# Mutating a minibinder against 3-deoxy-manno-octulosonate-8-phosphatase

The target is a bacterial 3-deoxy-manno-octulosonate-8-phosphatase.

Target sequence: MIKLIVLDVDGTLTDGKLYVTNLGDEMKAFNVKDGLGITQAISQGKEIAIITGKTSQIVTKRCQELGIKEIHQGIKNKIATLDLILEKYSISYDNVAYMGDDLIDLAVMKKCKLAGAPKDSVEEILNISDFISTKNGGDGAVREFIEYILKKENLWNNVVNHFVPTEQ

Starting minibinder sequence: MEVKYLKVSSYKEFVRVIREAIREIGRDVADMEIQLEDEDDDGEEYYVVTLIPKKGEPRIFYITVR

The predicted pose of the binder on its target:
């Protein structure tokens, strides 16, 4: 049973491109289908955690909008951070699904029950992943991963039924 | 508010210290924030870890990892 879904940001929730200006402003583009997937996973009792190497208020704001409570930025050692999250929730790596796209995620993904990758992940990530999305990072890969998890656990019909109005 | 200042030699030791604190609080940890504040030229990393229990005072750890 997956209890925690861990997501990287750059290259997973985003397309991996850096959008910066001469004045140092940055932009990030998120997919609204990923957003609904995340909120529906939460509604089905899953915890969502973000673990990312970069620090960005854009990410903080997006996570808050989606109801993500576990927001961990500026992280150099993803295993150390995940170990602490697991301790907080009294769960193990057998309860973790992790989607990442690049080498910084490799070691931690190997420890997780379910490793997922966007289509455009580096070869080393694709090779160890249990689930490879048909979508690129930032283009619905996270949504597809979440759908896979919820369908495998027979929870996706609950999500669909929430949006189907009763004609009575 | 409880504040501790620590220097550790590895991420394994970093995890051990914070794991013990989480276990002392038990299942009442409402929020946990892990923030890398700085990294110096020698590669020392300066973390702030905040554990917020549902009841009681926050615990803040200033941890240097070398």
């Amino acid at each position: 049973m997956i209890k925690l879904i861990v997501l990287d940001v750059d290259g997973t929730l985003t397309d991996g491109k850096l959008y910066v200006t001469n004045l140092g402003d940055e932009m990030k583009a998120f997919n609204v289908k990923d957003g609904l997937g995340i909120t529906q996973a939460i509604s089905q009792g899953k915890e969502i955690a973000i673990i990312t190497g970069k620090t960005s208020q854009i990410v903080t704001k997006r996570c808050q909008e989606l109801g993500i409570k576990e927001i961990h930025q500026g992280i150099k050692n993803k295993i150390a951070t995940l170990d602490l999250i697991l301790e907080k929730y009294s769960i193990s790596y057998d309860n973790v699904a992790y989607m990442g796209d690049d080498l910084i995620d490799l070691a931690v993904m190997k420890k997780c029950k379910l490793a997922g990758a966007p289509k455009d992940s580096v070869e080393e990530i694709l090779n160890i992943s249990d689930f490879i999305s048909t979508k690129n990072g930032g283009d619905g890969a996270v949504r597809e991963f979440i759908e896979y998890i919820l369908k495998k656990e027979n929870l996706w019909n609950n999500v669909v039924n929430h949006f189907v109005p009763t004609e009575q | 508010m409880e504040v501790k200042y620590l220097k550790v030699s590895s991420y394994k030791e970093f995890v051990r210290v914070i794991r013990e604190a989480i276990r002392e609080i038990g299942r009442d940890v409402a929020d946990m924030e892990i923030q890398l504040e700085d990294e110096d030229d020698d590669g020392e990393e300066y973390y702030v870890v905040t554990l917020i229990p549902k009841k009681g005072e926050p615990r803040i750890f200033y941890i240097t990892v070398r």

All structures and binding outcomes here come from computational prediction, and none is measured.

## 1. p.Tyr11Asn and p.Phe14Ile

With p.Tyr11Asn and p.Phe14Ile in its helix, the binder is predicted to bind far worse than its parent, the starting design. In the parent, Tyr11 rests against target Asn77 and Phe14 grazes target Leu84. The mutant cannot be placed reliably on the target. Removing two aromatic rings may disturb the binder's own packing as well as the interface.

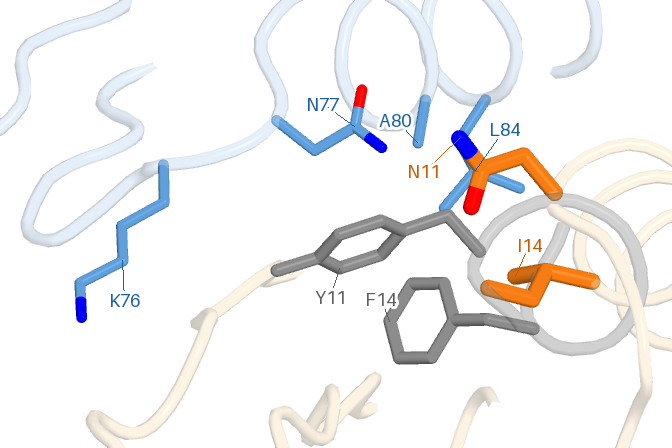
Mutations p.Tyr11Asn and p.Phe14Ile, with old side chains in gray, new ones in orange and target Lys76, Asn77, Ala80 and Leu84 in blue. Dashes in these pictures mark polar contacts in a single prediction; the discussion ignores those that don't recur across predictions.

## 2. p.Phe14Asn and p.Glu45Trp

Predicted affinity decreases sharply with p.Phe14Asn and p.Glu45Trp, and the binding mode becomes uncertain. Glu45, in the binder's third strand, lies against target Lys76, whose positive charge tryptophan cannot offset. Binder Phe14 has little contact with the target, so if its loss matters, the reason may lie in the binder's fold.

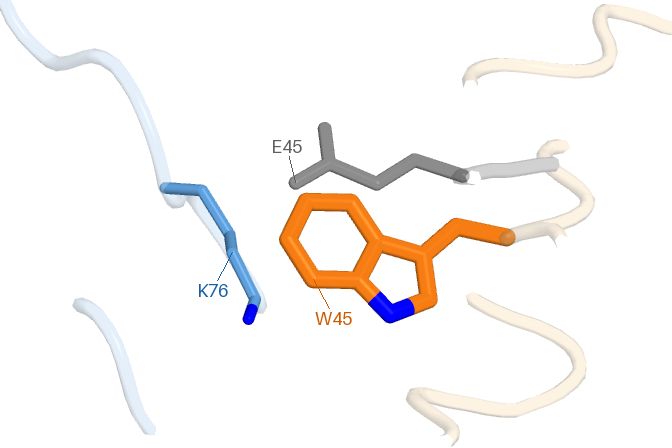
Mutation p.Glu45Trp near target Lys76, with the mutant superimposed on the parent's pose.

## 3. p.Ile18Thr and p.Ile34Leu

The mutant carrying p.Ile18Thr and p.Ile34Leu underperforms badly in silico. In the parent, helical Ile18 and second-strand Ile34 converge on target Leu84, with Ile34 also reaching target Thr81. No dependable complex emerges for the mutant. Threonine is smaller and more polar, and leucine branches differently, so either could spoil a close hydrophobic fit.

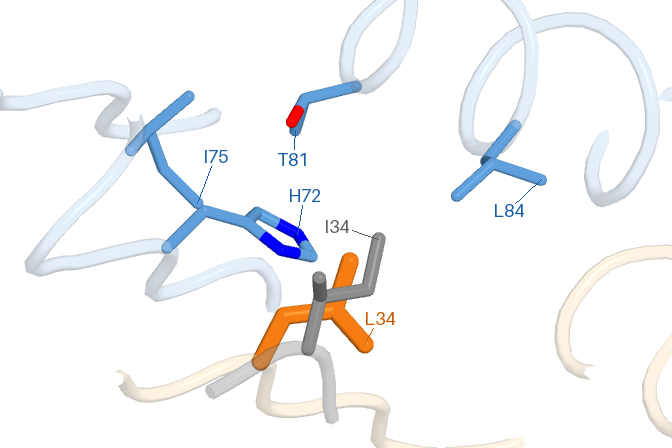
Mutation p.Ile34Leu beside target His72, Ile75, Thr81 and Leu84.

## 4. p.Arg27Ser and p.Val29Glu

Predicted binding is reduced by the loop mutations p.Arg27Ser and p.Val29Glu. The parent's Arg27 only brushes target Tyr89 and Ser90, while its Val29 lies against target Lys88. Glutamate might seem a natural partner for lysine, but the mutant has no well-defined placement. Valine may suit the hydrocarbon stem of that lysine, although the loss of arginine could also be responsible.

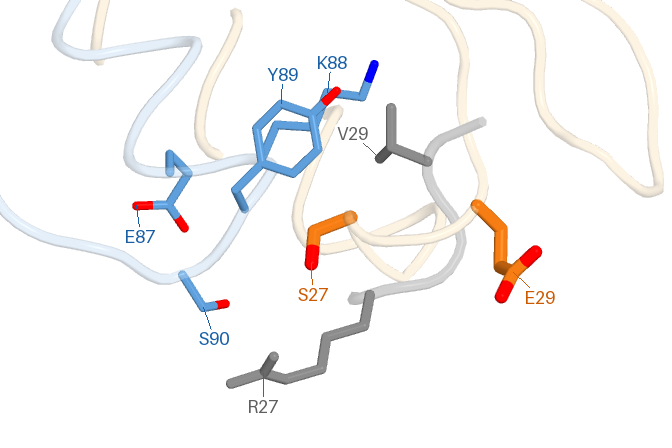
Mutations p.Arg27Ser and p.Val29Glu near target Glu87, Lys88, Tyr89 and Ser90.

## 5. p.Val15Ile and p.Asp31Met

Combining p.Val15Ile with p.Asp31Met gives a mutant that is predicted to bind far better. In the binder's helix, Val15 touches target Ala80 and Asp83, whereas the longer Ile15 meets Ala80 and Leu84, both nonpolar. In its second strand, Asp31 has only a glancing contact with target Lys88, whereas Met31 lies against target Lys69.

Binder Val29 and Met32 gain backbone hydrogen bonds to target Lys88 and Lys69, respectively. Binder Ile22 shifts from target Glu87 to Lys88, and binder Leu36 leaves target Lys76. Better nonpolar packing and longer strand pairing plausibly explain the gain, though neither mutation can be credited alone. This mutant becomes the parent.

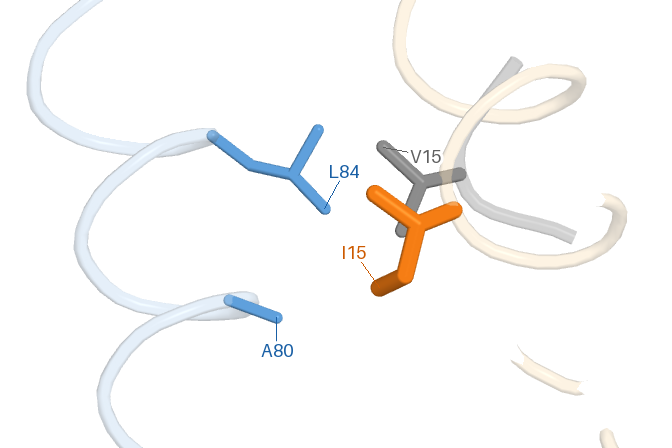
Mutation p.Val15Ile beside target Ala80 and Leu84, with the old binder superimposed on the new pose.

## 6. p.Glu45Asp and p.Tyr47Lys

Predicted affinity falls steeply with p.Glu45Asp and p.Tyr47Lys in the third strand, leaving no trustworthy model of the complex. In this parent, Glu45 forms a salt bridge with target Lys76, and Tyr47 lightly touches target Gly74 and Lys76. Aspartate keeps the charge but has less reach, while the new lysine could repel the target's.

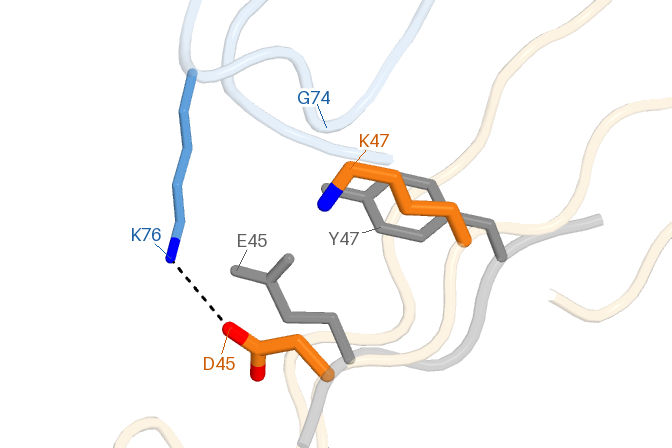
Mutations p.Glu45Asp and p.Tyr47Lys near target Gly74 and Lys76.

## 7. p.Met32Tyr and p.Leu36Asn

The second-strand pair p.Met32Tyr and p.Leu36Asn greatly reduces predicted binding. The parent's Met32 makes backbone hydrogen bonds with target Lys69 and Ile71 and nestles among target Glu70, His72, Leu84 and Ile85. Its Leu36 hydrogen-bonds through the backbone to target Thr55 and Gln73 and touches Gly74.

The mutant's position is unresolved. A rigid tyrosine may not fit where flexible methionine does, and asparagine favors strands less than leucine, so either could disrupt the pairing.

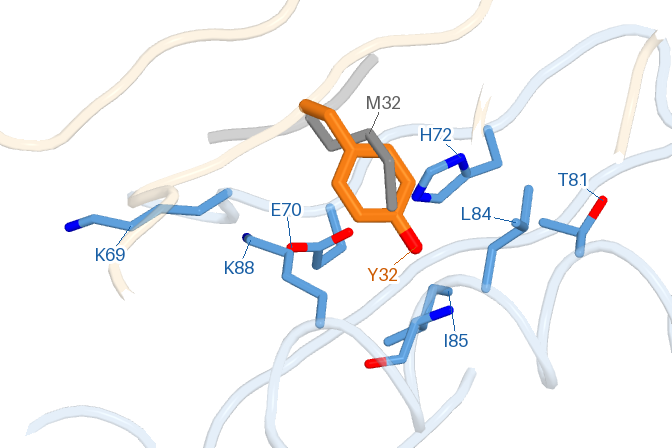
Mutation p.Met32Tyr among target Lys69, Glu70, His72, Thr81, Leu84, Ile85 and Lys88, with the mutant superimposed on the parent's pose.

## 8. p.Arg19His and p.Ala30Tyr

With p.Arg19His and p.Ala30Tyr, the binder is predicted to bind worse. Helical His19 still touches target Leu84 and Glu87, but a hydrogen bond replaces arginine's salt bridge to Glu87. In the second strand, Ala30 only skims target Lys69 and Lys88, whereas Tyr30 leans on Lys69 and makes a backbone hydrogen bond to Lys88. The lost charge pair may outweigh these additions.

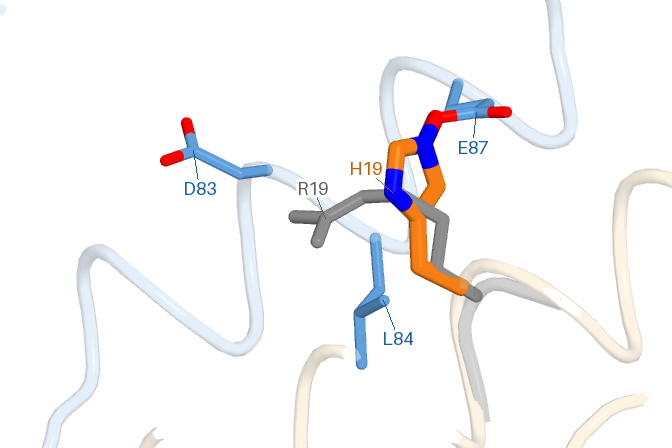
Mutation p.Arg19His beside target Asp83, Leu84 and Glu87.

## 9. p.Arg19Ile and p.Arg23Tyr

Predicted affinity decreases greatly with p.Arg19Ile and p.Arg23Tyr, and no reliable placement is found. The two arginines, one turn apart on the binder's helix, each form a salt bridge with target Glu87. Neither replacement is charged. Together with the preceding mutant, this suggests that Glu87 needs positive partners.

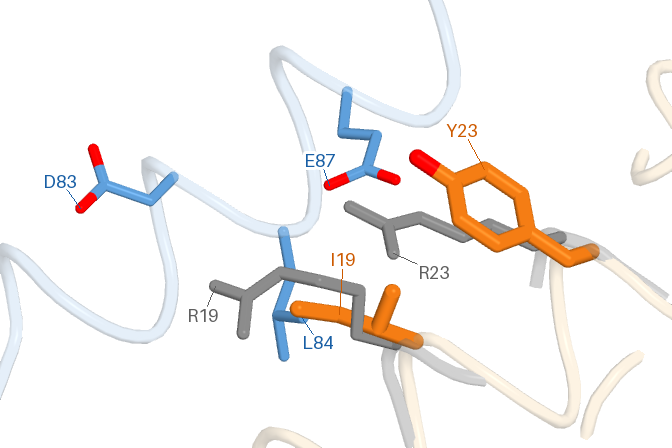
Mutations p.Arg19Ile and p.Arg23Tyr near target Asp83, Leu84 and Glu87, with the mutant superimposed on the parent's pose.

## 10. p.Ile15Arg and p.Glu33Leu

The mutant with p.Ile15Arg and p.Glu33Leu underperforms its parent in silico. Both binder positions keep their partners: target Ala80 and Leu84 for residue 15, and target Ile71 for second-strand residue 33. Binder Gln35 gains hydrogen bonds to target Thr60 and Gln73, but binder Tyr11 loses target Asn77, and binder Ile22 and Met32 both lose target Leu84. A long, charged arginine on this nonpolar patch may loosen the surrounding packing.

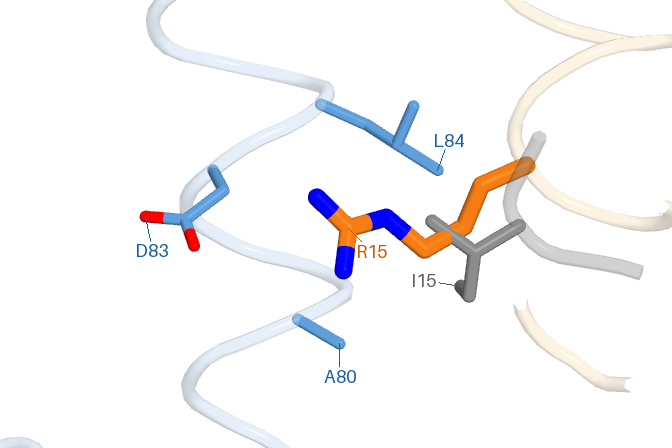
Mutation p.Ile15Arg beside target Ala80, Asp83 and Leu84.

## 11. p.Tyr11Ala and p.Glu33Gln

Predicted binding is essentially unchanged by p.Tyr11Ala and p.Glu33Gln, and the parent is kept. In the binder, Ala11 gives up the contact with target Asn77, Gln33 touches target Ile71 as glutamate does, and Gln35 gains a hydrogen bond to target Gln73. Unless these effects cancel, the tyrosine contributes little here, which casts suspicion on p.Phe14Ile in the first mutant.

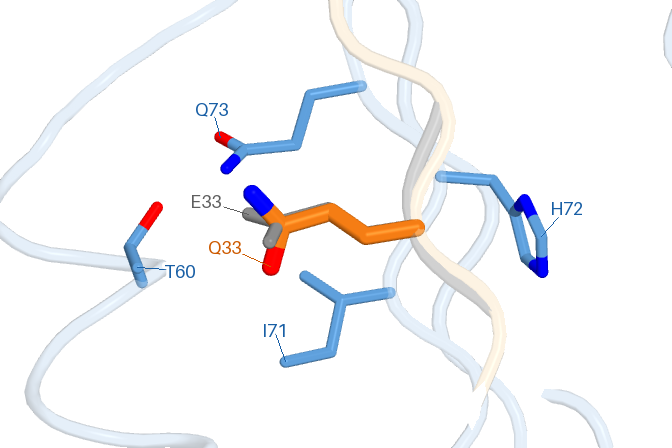
Mutation p.Glu33Gln near target Thr60, Ile71, His72 and Gln73.

## 12. p.Glu33Met and p.Ile52Thr

Predicted affinity increases with p.Glu33Met and p.Ile52Thr. Binder Met33 retains the contact with target Ile71, while third-strand residue 52 has no consistent target contact before or after. Binder Gln35 gains its hydrogen bond to target Gln73, but it also does so in the previous two mutants, so that alone cannot explain the result.

Methionine probably suits the nonpolar Ile71 better than glutamate does. Leucine might too, with its benefit masked earlier by p.Ile15Arg, and an indirect effect of Thr52 remains possible. Both mutations pass into the new parent.

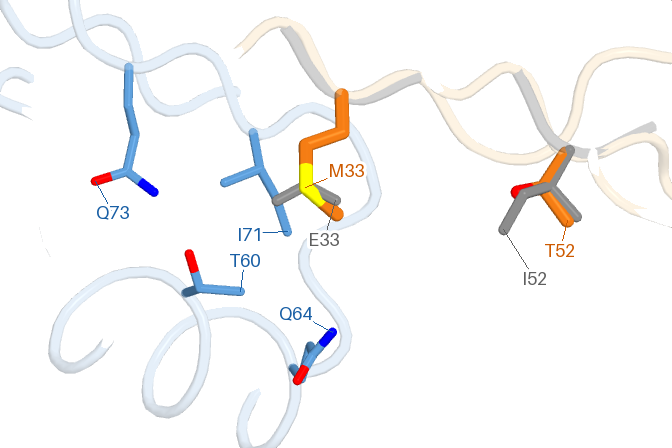
Mutations p.Glu33Met and p.Ile52Thr, with target Thr60, Gln64, Ile71 and Gln73.

## 13. p.Ile18Met and p.Gln35Tyr

The binder bearing p.Ile18Met and p.Gln35Tyr is predicted to bind much worse. Its Met18 still meets target Leu84. In the second strand, Tyr35 touches target Thr55 and Gln73 but lacks glutamine's hydrogen bond to Gln73. That loss hardly explains so large a drop, since the previous parent also lacks the bond. A poorer fit of either new side chain may contribute.

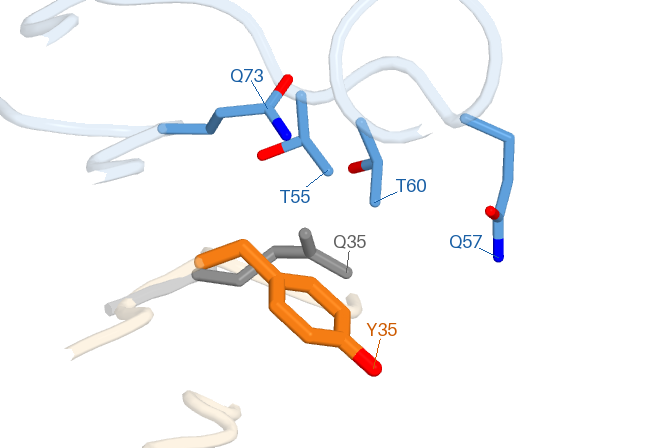
Mutation p.Gln35Tyr among target Thr55, Gln57, Thr60 and Gln73.

## 14. p.Gly26Arg and p.Pro58Ile

The loop mutations p.Gly26Arg and p.Pro58Ile leave predicted binding about the same, and neither is carried forward. Neither position touches the target consistently, before or after. Binder Arg27 newly engages target Glu87, with a salt bridge and a hydrogen bond to its backbone. A third arginine may add little where binder Arg19 and Arg23 already supply charge.

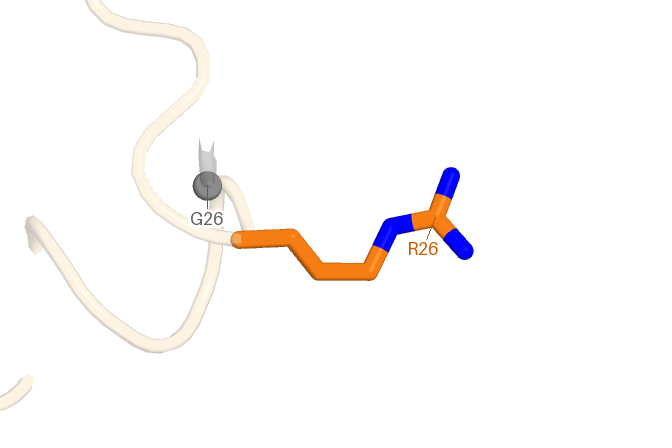
Mutation p.Gly26Arg, with no target residue close enough to be drawn.

## 15. p.Lys7Glu and p.Ile15Thr

Predicted binding is reduced with p.Lys7Glu and p.Ile15Thr. Residue 7, in the binder's first strand, makes no regular target contact in either form. Binder Thr15 keeps target Leu84 but loses Ala80, and binder Ile22 also lets go of Leu84. Threonine is probably too small and polar for this patch, though the charge reversal at residue 7 may play a part.

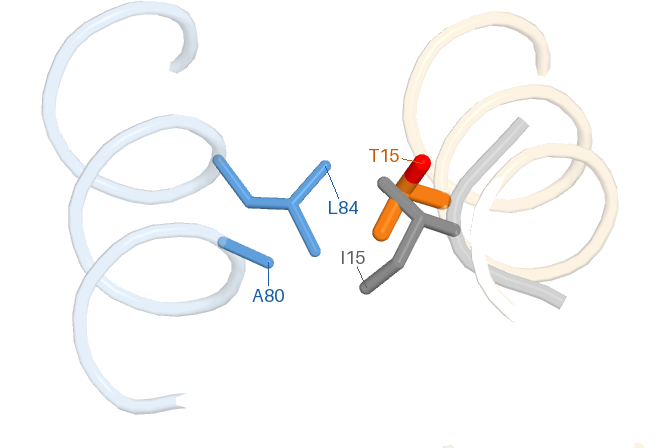
Mutation p.Ile15Thr beside target Ala80 and Leu84.

## 16. p.Arg27Leu and p.Tyr47Asn

The mutant with p.Arg27Leu and p.Tyr47Asn underperforms by a wide margin in silico. Binder residue 27 trades a faint contact with target Ser90 for one with Lys88, and Asn47 loses tyrosine's slight hold on target Gly74 and Lys76. Binder Arg19 and Ile22 both leave target Leu84, while binder Gln35 loses target Thr55 and gains a hydrogen bond to Thr60. Such scattered changes suggest that one or both original residues support the binder's shape or orientation.

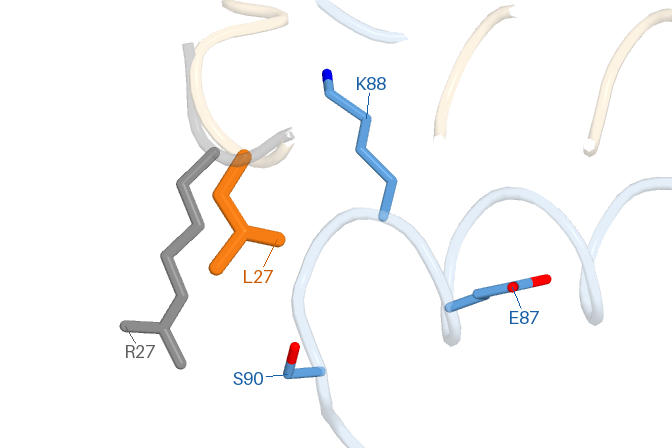
Mutation p.Arg27Leu near target Glu87, Lys88 and Ser90.

## The best design and what the target wants

The best design is mutant 12, which carries p.Val15Ile, p.Asp31Met, p.Glu33Met and p.Ile52Thr. It is predicted to bind far better than the starting design, with a confidently modelled interface.

Final sequence: MEVKYLKVSSYKEFIRVIREAIREIGRDVAMMMIQLEDEDDDGEEYYVVTLTPKKGEPRIFYITVR

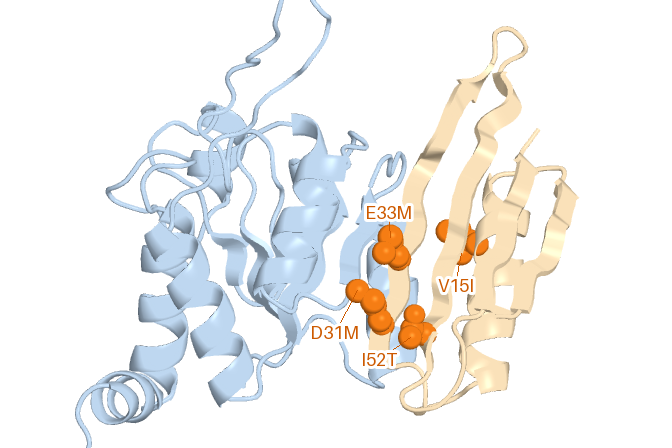
The final complex, with the target in pale blue, the binder in pale orange and side chains that differ from the start as orange spheres.

The predictions favor a binder that pairs a strand with the target's backbone and lays a helix over target Leu84. Because mutations come in pairs, preferences at single positions are inferences.

Binder residues 32, 34 and 36 supply the backbone pairing with target Lys69, Ile71 and Gln73. The favored strand has flexible, nonpolar methionines at 31 to 33, isoleucine at 34, a hydrogen-bonding glutamine at 35 and leucine at 36. On the binder's helix, isoleucines at 15, 18 and 22 cover target Leu84, with Ile15 also reaching Ala80. Around this core, target Glu87 is matched by arginines at binder positions 19 and 23, and target Lys76 by glutamates at 39 and 45.

The predictions argue against polar or charged residues on the Leu84 patch, tyrosine at binder position 32 or 35, and removing or shortening the salt-bridging side chains. Binder Phe14, Arg27 and Tyr47 also deserve caution: they make little direct contact, yet every mutant that replaces one is predicted to bind worse.